Mutating an antibody Fv against a Rieske domain protein

The target was a Rieske domain-containing protein from Sphingobacterium sp. JB170, possibly just one domain of it: MEDRMTGDKLVWHPIGALPKEGEIRKVKIDGRTICIVEQGNQLYATGARCPHAGADLSQGWCDRGKLVCPVHRHHFDLESGRGDPGQGNFIPVFPIQTIEGKMCVGMKVPWWKRIF

The starting antibody Fv had these VH and VL sequences: VH: DVQLQESGPSLVKPSQTLSLTCSVTGDSITSRMWSWIRKFPGNRLEYMGFVLQNGITIYNPSLKSRISITRDTSKNQYYLDLNSVTTEDTATYYCANYRGEYWGQGTLVTVSA VL: DIVLTQSPATLSVTPGNSVSLSCRASQSVDDYLHWYQQKSHESPRLLIKYATTLQSGIPSRFSGSGSGTDFTLSINSVETEDFGMYFCQQNRDFPYTFGGGTKLEIK

Folding the sequences together gives this model.
Amino acid sequence: MEDRMTGDKLVWHPIGALPKEGEIRKVKIDGRTICIVEQGNQLYATGARCPHAGADLSQGWCDRGKLVCPVHRHHFDLESGRGDPGQGNFIPVFPIQTIEGKMCVGMKVPWWKRIF
Amino acid sequence: DVQLQESGPSLVKPSQTLSLTCSVTGDSITSRMWSWIRKFPGNRLEYMGFVLQNGITIYNPSLKSRISITRDTSKNQYYLDLNSVTTEDTATYYCANYRGEYWGQGTLVTVSA
Amino acid sequence: DIVLTQSPATLSVTPGNSVSLSCRASQSVDDYLHWYQQKSHESPRLLIKYATTLQSGIPSRFSGSGSGTDFTLSINSVETEDFGMYFCQQNRDFPYTFGGGTKLEIK
């Protein structure tokens, strides 16, 4: 998929093994640190950094479809990345797909980096 | 408690499609990931593929042009179709959940003229 | 594909003795290595998940160790119901693969 407004393109990166049951796995892909999350037998990919104070979200937990920051208990919806009402913040979320038999996460790359 | 059972023909002719059903009770098939695994004569096991909760499938590359895994959520069943079989596809076929906690009893499928 | 090599191929043991079964991976699978038992005419039964975690309902005489490329399944004081095939399986990288198996038989 491609962002038609900017010419940016999704680049798919293998994520390796699927997370263990209930795991929040921190991975580094193309210089970015993200979380691959298993909750309720569903898979999600989010940013790993809490926007409130920079905490490592992989050290948190999940609660009813939310990723919870371990420091100040900010909650982020695993599907949308939006914080709870009153937080005024969000975390990025990333698509997961199977590409050529591998589980992959999609990340935007500016078009000029793909050419050069 | 979750239970799985394979059903389908025990004899398939070469060049035909092998079609198997896994019937699941005790849980919704949309709440887990589900696999097909086969065991050849001589005790060699092969992981054929699996389907995620959202319906995305992942297939062993050795089978990619021949294999299809599908679901019918209203019947709580998932299926294996393996096209263009040869005698080398003779094996015992198992359905199982992805994490390997629950397995069907297995069904022997013989491919023979 | 990651190749899992199990040794020995056959292990003869007198009940009451302890045994260890080896699984070696052609490249690191971290701890994504699982052990199954399969007796004649039965389905595989998960014994150990993630190298060391005993599956619910499995007797404590079974244990697993190792990480990376070298893994061991241990059975302390083998019982007569333990005879059968044992397989290791990795789910680190797709396609997931099984070892060739170790047959545990009565001496």
């Amino acid at each position: 998929m491609e962002d038609r407004m900017t010419g940016d393109k999704l680049v798919w990166h293998p994520i390796g093994a699927l997370p263990k049951e209930g795991e929040i796995r921190k991975v580094k892909i193309d210089g970015r640190t993200i979380c691959i999350v298993e909750q309720g037998n569903q898979l999600y990919a989010t940013g790993a950094r809490c926007p409130h104070a920079g905490a490592d979200l992989s050290q948190g937990w999940c609660d009813r479809g939310k990723l919870v920051c371990p420091v100040h208990r900010h909650h982020f919806d695993l599907e949308s990345g939006r914080g709870d009402p009153g937080q005024g913040n969000f975390i990025p979320v990333f698509p997961i797909q199977t590409i050529e038999g591998k589980m992959c996460v999609g990340m935007k790359v500016p078009w000029w980096k793909r050419i050069f | 408690d979750v239970q799985l059972q394979e059903s389908g023909p025990s004899l398939v002719k070469p060049s035909q499609t092998l079609s198997l059903t896994c019937s699941v009770t005790g849980d919704s098939i949309t709440s887990r990931m589900w696999s097909w695994i086969r065991k050849f004569p001589g005790n060699r096991l092969e992981y054929m593929g699996f389907v995620l909760q959202n319906g995305i499938t992942i297939y062993n590359p050795s089978l990619k042009s021949r294999i299809s895994i599908t679901r019918d959520t209203s019947k709580n069943q998932y299926y294996l179709d393996l096209n263009s079989v040869t005698t080398e596809d003779t094996a015992t076929y198992y359905c199982a959940n992805y994490r390997g906690e629950y397995w069907g009893q297995g069904t022997l499928v013989t491919v023979s003229a | 594909d990651i190749v899992l090599t199990q040794s020995p191929a056959t292990l003869s043991v007198t009940p009451g003795n302890s045994v260890s079964l080896s699984c070696r991976a052609s490249q690191s699978v971290d701890d994504y290595l699982h052990w199954y038992q399969q007796k004649s005419h039965e389905s595989p039964r998960l014994l150990i998940k993630y190298a060391t975690t005993l599956q619910s309902g499995i007797p404590s005489r079974f244990s697993g160790s190792g990480s990376g490329t070298d893994f061991t399944l241990s059975i302390n004081s083998v019982e007569t119901e333990d005879f059968g095939m044992y397989f290791c399986q990795q789910n680190r990288d797709f396609p997931y693969t099984f070892g060739g198996g170790t047959k545990l038989e009565i001496k």

The site combined target loops, around Ala17 to Glu23 and at Asn41 and Gly101, with strand residues including Arg25, Glu38, Leu43, Thr98 and Met103. Numbering runs sequentially along each chain. Antibody residues are marked VH or VL, and unmarked residues are the target's.

At the start, VH Met33, VH Phe50 and VH Tyr98 gathered around Leu18, while VL Asp31, VL Tyr32 and VL Tyr50 met Lys20. Each mutant was made from the best design so far, the parent sequence, and compared with it. Every structure and binding effect was computed, and none was measured.

We begin in CDR-H2, with tyrosine in place of VH Ile56. After this mutation, predicted affinity was about the same. The isoleucine had only grazed Thr98, whereas the ring lay against Gln97. Elsewhere, a backbone hydrogen bond between VL Arg92 and Ala17 disappeared, so gain and loss may have cancelled. The parent sequence stayed.

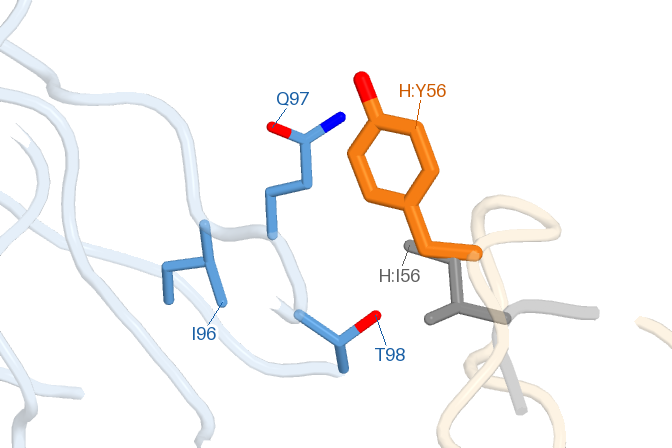
Tyrosine (orange) in place of VH Ile56 (gray), with the target's Ile96, Gln97 and Thr98 in blue. In every panel, a dashed line is a polar contact in that particular model; the text follows the consensus of the predictions, so the two can differ.

Then came serine in place of VH Arg99, in CDR-H3. Next to the parent sequence, this mutant was predicted to bind far worse. Arginine had hydrogen-bonded to the backbone of Pro19 and rested against Glu21. Serine was presumably too short for either job, though the mutant could not be placed reliably on the target.

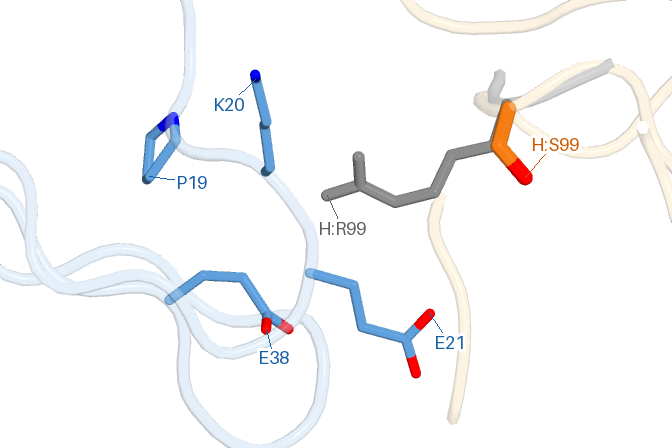
Serine in place of VH Arg99, with Pro19, Lys20, Glu21 and Glu38.

A double mutant put asparagine in place of VH Met33, in CDR-H1, and tyrosine in place of VH Gln53, in CDR-H2. Its modelled grip was looser than before. Methionine had packed against Leu18, which the shorter, polar asparagine hardly reached. The tyrosine extended glutamine's contact with Asn41 to Gln42 and hydrogen-bonded to both backbones. Nearby, VH Leu52 traded Met103 for Leu18, and VH Ile58 let go of Thr98. New hydrogen bonds evidently did not guarantee a gain, but neither mutation could be blamed alone.

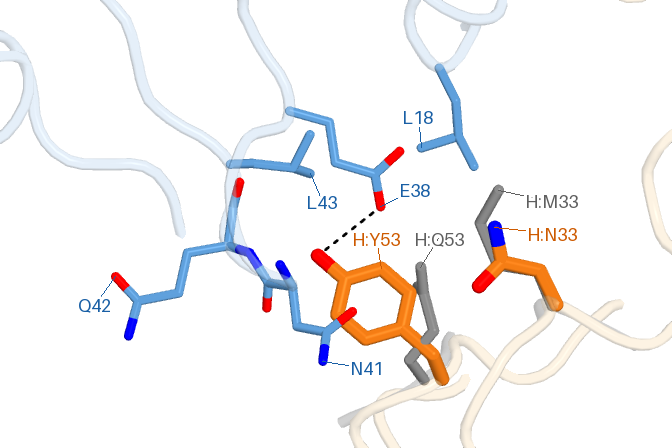
Asparagine in place of VH Met33 and tyrosine in place of VH Gln53, with the old binder laid onto the new pose near Leu18, Asn41 and Gln42.

Another pair was valine in place of VH Ile56 and isoleucine in place of VH Arg99. Affinity was expected to sink far below that of the parent sequence. No dependable pose emerged. Isoleucine's side chain could not donate arginine's hydrogen bond to Pro19, making it the likelier cause, although the valine was not tested separately.

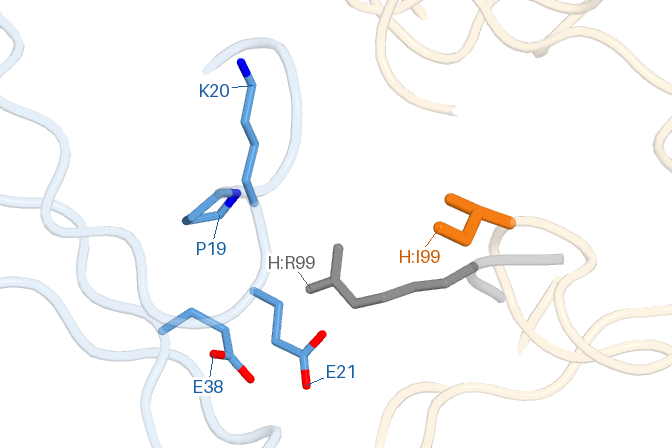
Isoleucine in place of VH Arg99, laid onto the earlier pose beside Pro19, Lys20, Glu21 and Glu38.

In CDR-L1, one mutant had serine in place of VL Asp31. Its predicted affinity was lower. The aspartate had formed a salt bridge with Lys20, while the neutral serine merely brushed that lysine. VL Tyr32 also lost its hydrogen bond to Arg25. This basic patch seemed to prefer a negative partner.

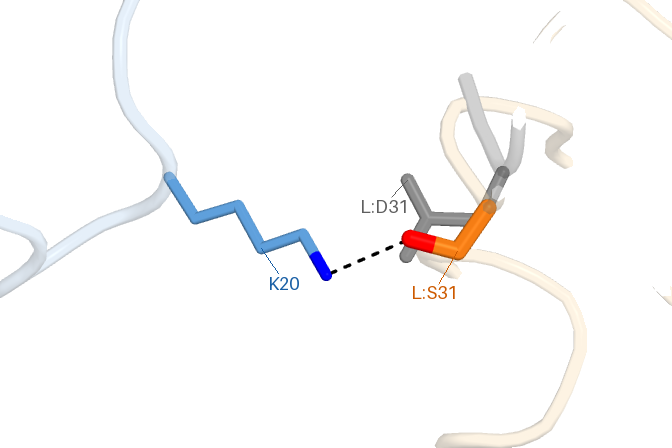
Serine in place of VL Asp31, beside Lys20.

With tyrosine in place of VH Arg99, computed binding came out about equal to that of the parent sequence. Like arginine, tyrosine hydrogen-bonded to the Pro19 backbone and packed against Glu21. VH Arg32 gained contact with Asn41, and the VL Arg92 bond to Ala17 was lost. Reach and a hydrogen-bond donor apparently mattered more here than positive charge. Arginine was retained.

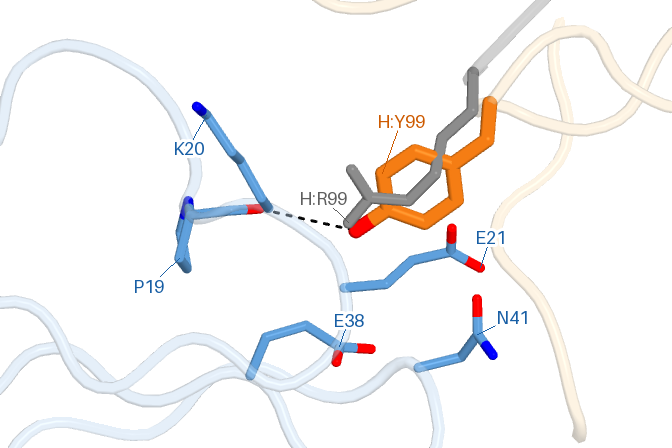
Tyrosine in place of VH Arg99, with Pro19, Glu21, Glu38 and Asn41.

After glutamate was put in place of VH Arg99, predicted affinity was lower. It kept neither of arginine's contacts and found no lasting new one. That made chemical sense, since a carboxylate cannot donate to a backbone carbonyl and would be repelled by Glu21. The contacts did not explain why it cost less than serine.

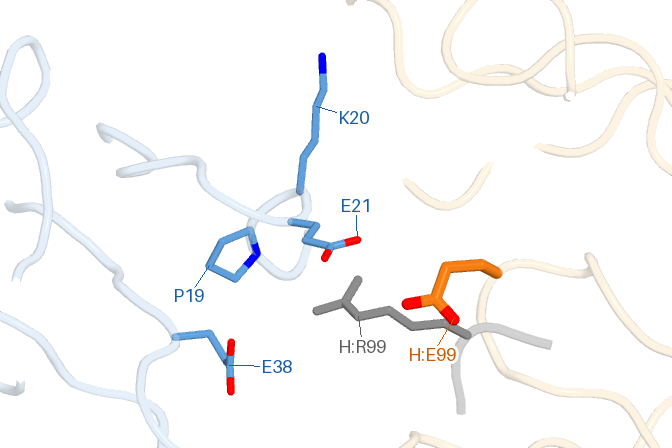
Glutamate in place of VH Arg99, with Pro19, Lys20, Glu21 and Glu38.

In CDR-L2 came leucine in place of VL Tyr50. Next to the parent sequence, it was predicted to bind far worse. The tyrosine had lain against Lys20, and the mutant's pose was uncertain. An aromatic face can support a lysine's hydrocarbon stem and attract its charge, which a branched leucine would probably do poorly.

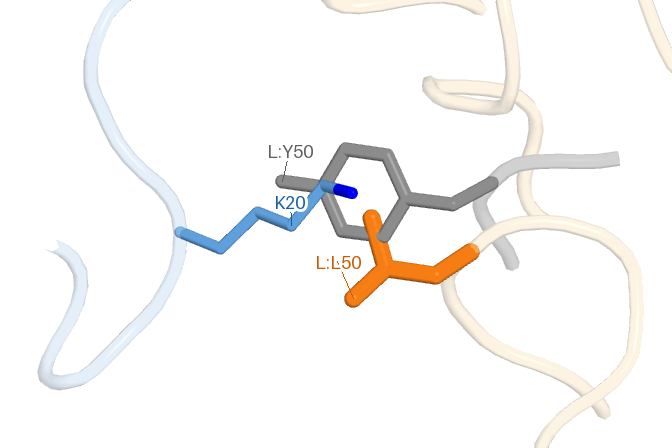
Leucine in place of VL Tyr50, beside Lys20.

Threonine in place of VL Tyr32 was combined with isoleucine in place of VL Tyr50. The modelled grip was far looser than before. Both rings had packed against Lys20, and VL Tyr32 had also touched Ala17 and hydrogen-bonded to Arg25. No trustworthy pose remained, plausibly because the lysine had lost both aromatic neighbours at once.

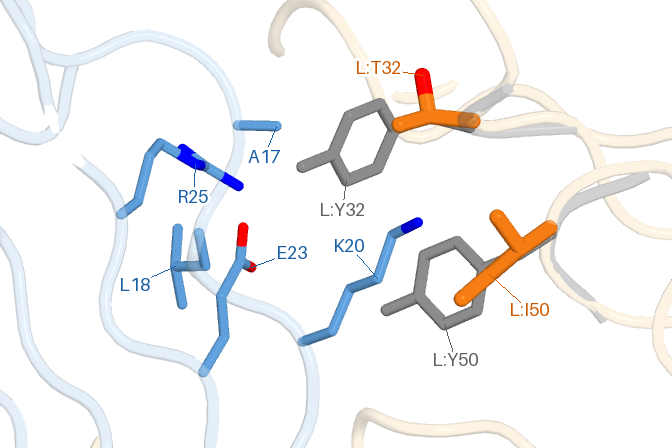
Threonine in place of VL Tyr32 and isoleucine in place of VL Tyr50, laid onto the earlier pose near Ala17, Lys20 and Arg25.

With serine in place of VL Asp30, in CDR-L1, affinity was expected to stay level. Neither residue made steady contact with the target, and losing the VL Arg92 bond to Ala17 carried no evident cost. Unlike its neighbour VL Asp31, this aspartate had no salt bridge to give up. The parent sequence was kept.

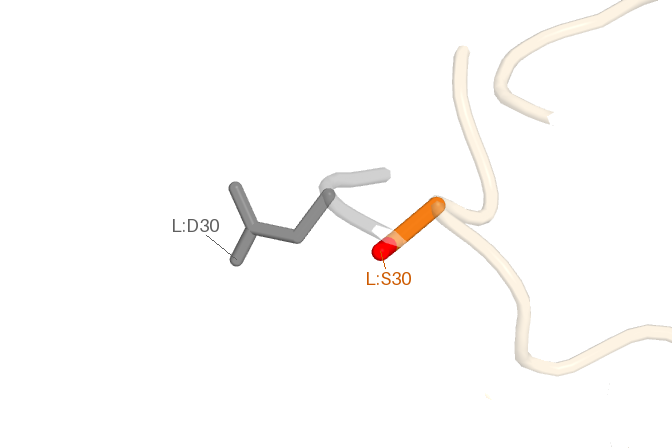
Serine in place of VL Asp30, with no target residue close enough to be drawn.

One mutant joined glutamate in place of VH Thr57, in CDR-H2, with arginine in place of VL Tyr50. Its predicted affinity was far lower. The threonine had only skimmed Thr98, while the tyrosine had supported Lys20. Setting a positive arginine beside that lysine could have been the trouble, but with paired mutations and no reliable pose, this remained an inference.

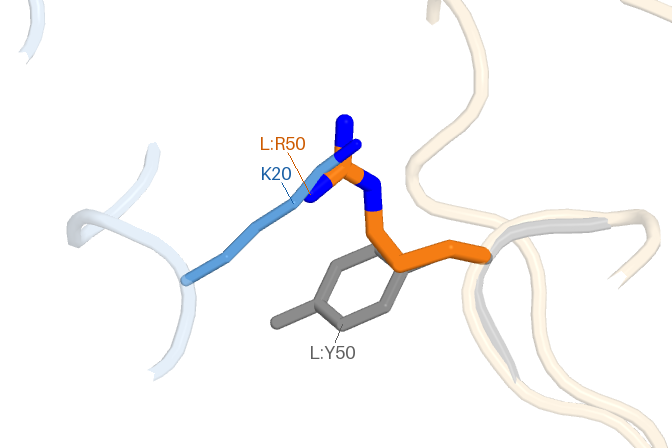
Arginine in place of VL Tyr50, laid onto the earlier pose beside Lys20.

With tryptophan in place of VL Tyr50, computed binding came out weaker. The indole still packed against Lys20, and the penalty was smaller than leucine's, consistent with a preference for an aromatic ring. The contacts did not show why tyrosine did better.

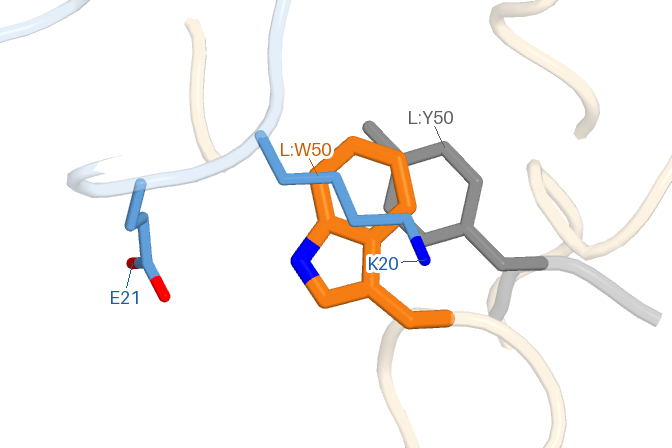
Tryptophan in place of VL Tyr50, with Lys20 and Glu21.

After arginine was put in place of VH Gln53, predicted affinity was about the same. It preserved the packing against Asn41 and added a salt bridge to Glu38. Perhaps the cost of stripping water from both charges offset their attraction. Glutamine stayed.

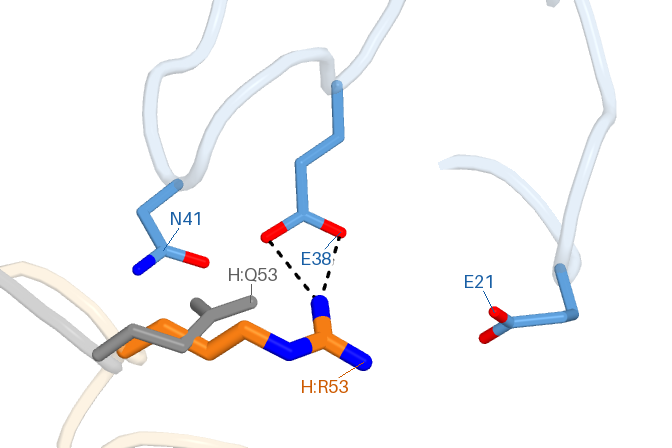
Arginine in place of VH Gln53, with the old binder laid onto the new pose near Glu21, Glu38 and Asn41.

Next to the parent sequence, a mutant with leucine in place of VL Tyr32 was predicted to bind worse. Its pose was unsure. Leucine offered neither a flat ring for Ala17 and Lys20 nor a hydroxyl for Arg25, suggesting that hydrophobicity alone was not enough.

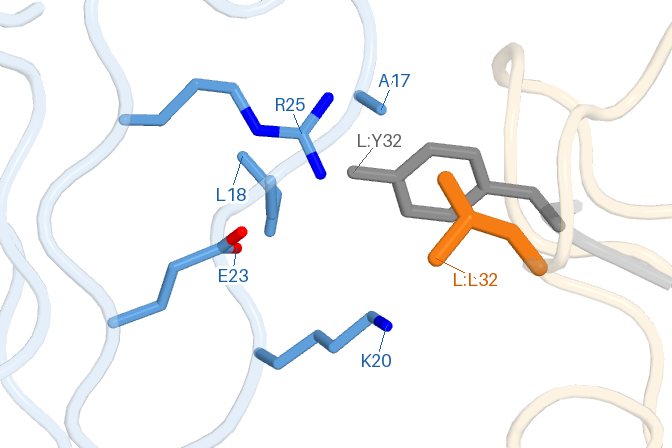
Leucine in place of VL Tyr32, with Ala17, Leu18, Lys20, Glu23 and Arg25.

Asparagine in place of VL Asp31 came together with leucine in place of VL Phe94, in CDR-L3. The modelled grip was far looser than before, and no pose could be trusted. Asparagine removed the charge that had paired with Lys20, whereas the phenylalanine had scarcely reached Gly101. The missing charge fitted the earlier serine result, but the leucine may have contributed.

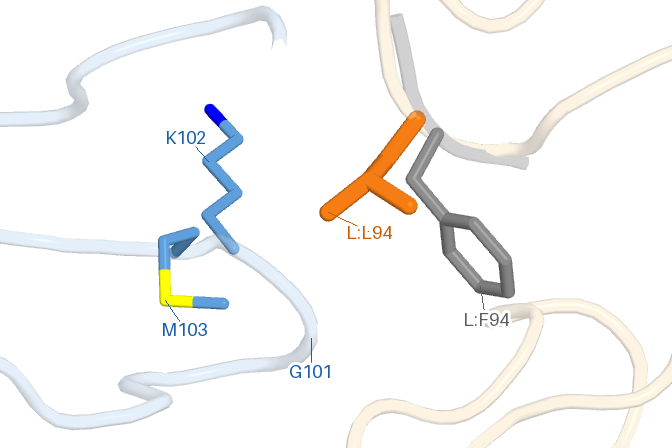
Leucine in place of VL Phe94, with Gly101, Lys102 and Met103.

With tryptophan in place of VH Met33, affinity was expected to rise above that of the parent sequence. Methionine had packed only against Leu18. Tryptophan kept that contact, spread across Glu38, Asn41 and Leu43, and hydrogen-bonded to the Asn41 backbone. A broad ring with its own donor appeared to suit this partly hydrophobic, partly polar surface, even though the VL Arg92 bond to Ala17 was lost. This mutant became the parent sequence.

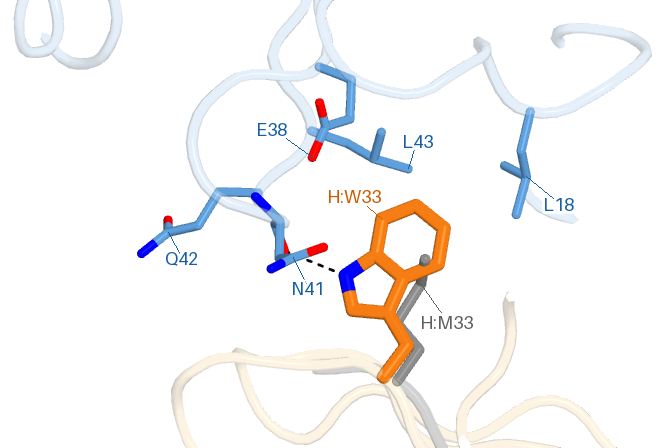
Tryptophan in place of VH Met33, with Leu18, Glu38, Asn41, Gln42 and Leu43.

On that background came tyrosine in place of VH Ile56 and asparagine in place of VL Phe94. Predicted affinity was higher. The isoleucine had only skirted Ile96, Gln97, Thr98 and Met103, while the tyrosine settled against Gln97 and Thr98. The asparagine grazed Gly101, where phenylalanine now had no steady contact. VH Gln53 moved from Asn41 to Leu43, hydrogen-bonding to its backbone, and VL Tyr32 gained a bond to the Leu18 backbone. The same tyrosine had made no difference on the starting sequence, so the credit belonged to the pair in this setting. Both were carried forward.

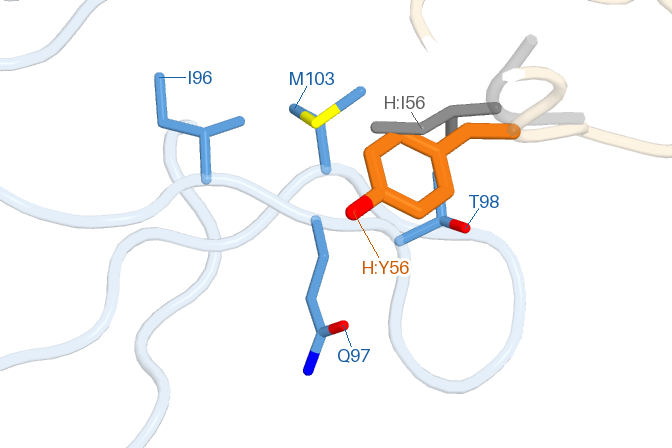
Tyrosine in place of VH Ile56, with Ile96, Gln97, Thr98 and Met103.

With threonine in place of VH Trp33, computed binding came out far weaker than for the parent sequence. Threonine still touched Leu18 but gave up Asn41 and Leu43. The pose shifted, with VH Ser31 losing its backbone bond to Asn41 and VH Phe50 leaving Leu18. Fresh contacts from VH Leu52 and VH Gln53 did not compensate, suggesting that the indole had helped seat its neighbours. Tryptophan stayed.

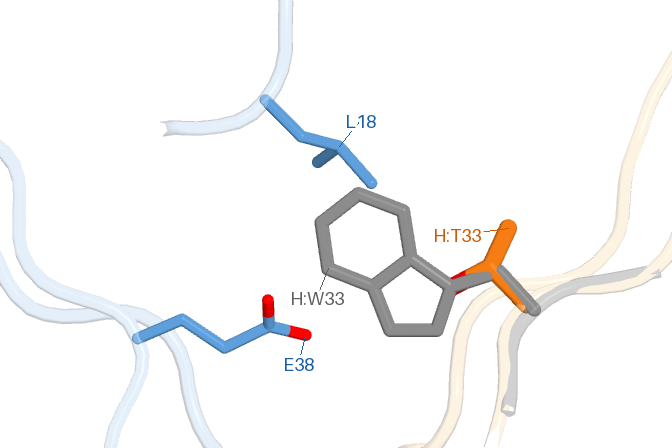
Threonine in place of VH Trp33, with the old binder laid onto the new pose near Leu18 and Glu38.

The best design overall carried VH Trp33, VH Tyr56 and VL Asn94, and was predicted to bind far better than the start: VH: DVQLQESGPSLVKPSQTLSLTCSVTGDSITSRWWSWIRKFPGNRLEYMGFVLQNGYTIYNPSLKSRISITRDTSKNQYYLDLNSVTTEDTATYYCANYRGEYWGQGTLVTVSA VL: DIVLTQSPATLSVTPGNSVSLSCRASQSVDDYLHWYQQKSHESPRLLIKYATTLQSGIPSRFSGSGSGTDFTLSINSVETEDFGMYFCQQNRDNPYTFGGGTKLEIK

Its interface was modelled with confidence. In it, VH Arg99 formed salt bridges with Glu21 and Glu38 and a hydrogen bond to Asn41.

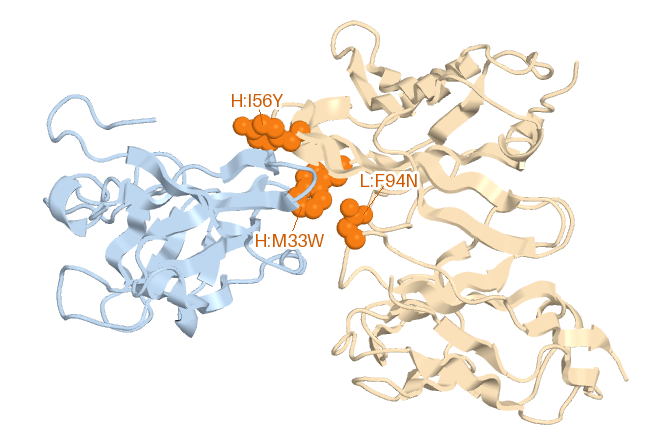
The final complex, with the target pale blue, the binder pale orange and the side chains that differ from the start as orange spheres.

So what did this target want? Around Leu18, Asn41 and Leu43, the predictions favored a large aromatic donor, VH Trp33, with VH Phe50 and VH Tyr98 also covering Leu18. Around Lys20, they favored a negative charge at VL position 31 and tyrosines at VL positions 32 and 50. Near Glu21, they favored a long hydrogen-bond donor at VH position 99, with arginine and tyrosine doing equally well on the starting sequence. At the edge, they favored VH Tyr56 together with VL Asn94. They argued against small residues at VH position 33, short or acidic ones at VH position 99, and taking away the rings or the charge that surrounded Lys20.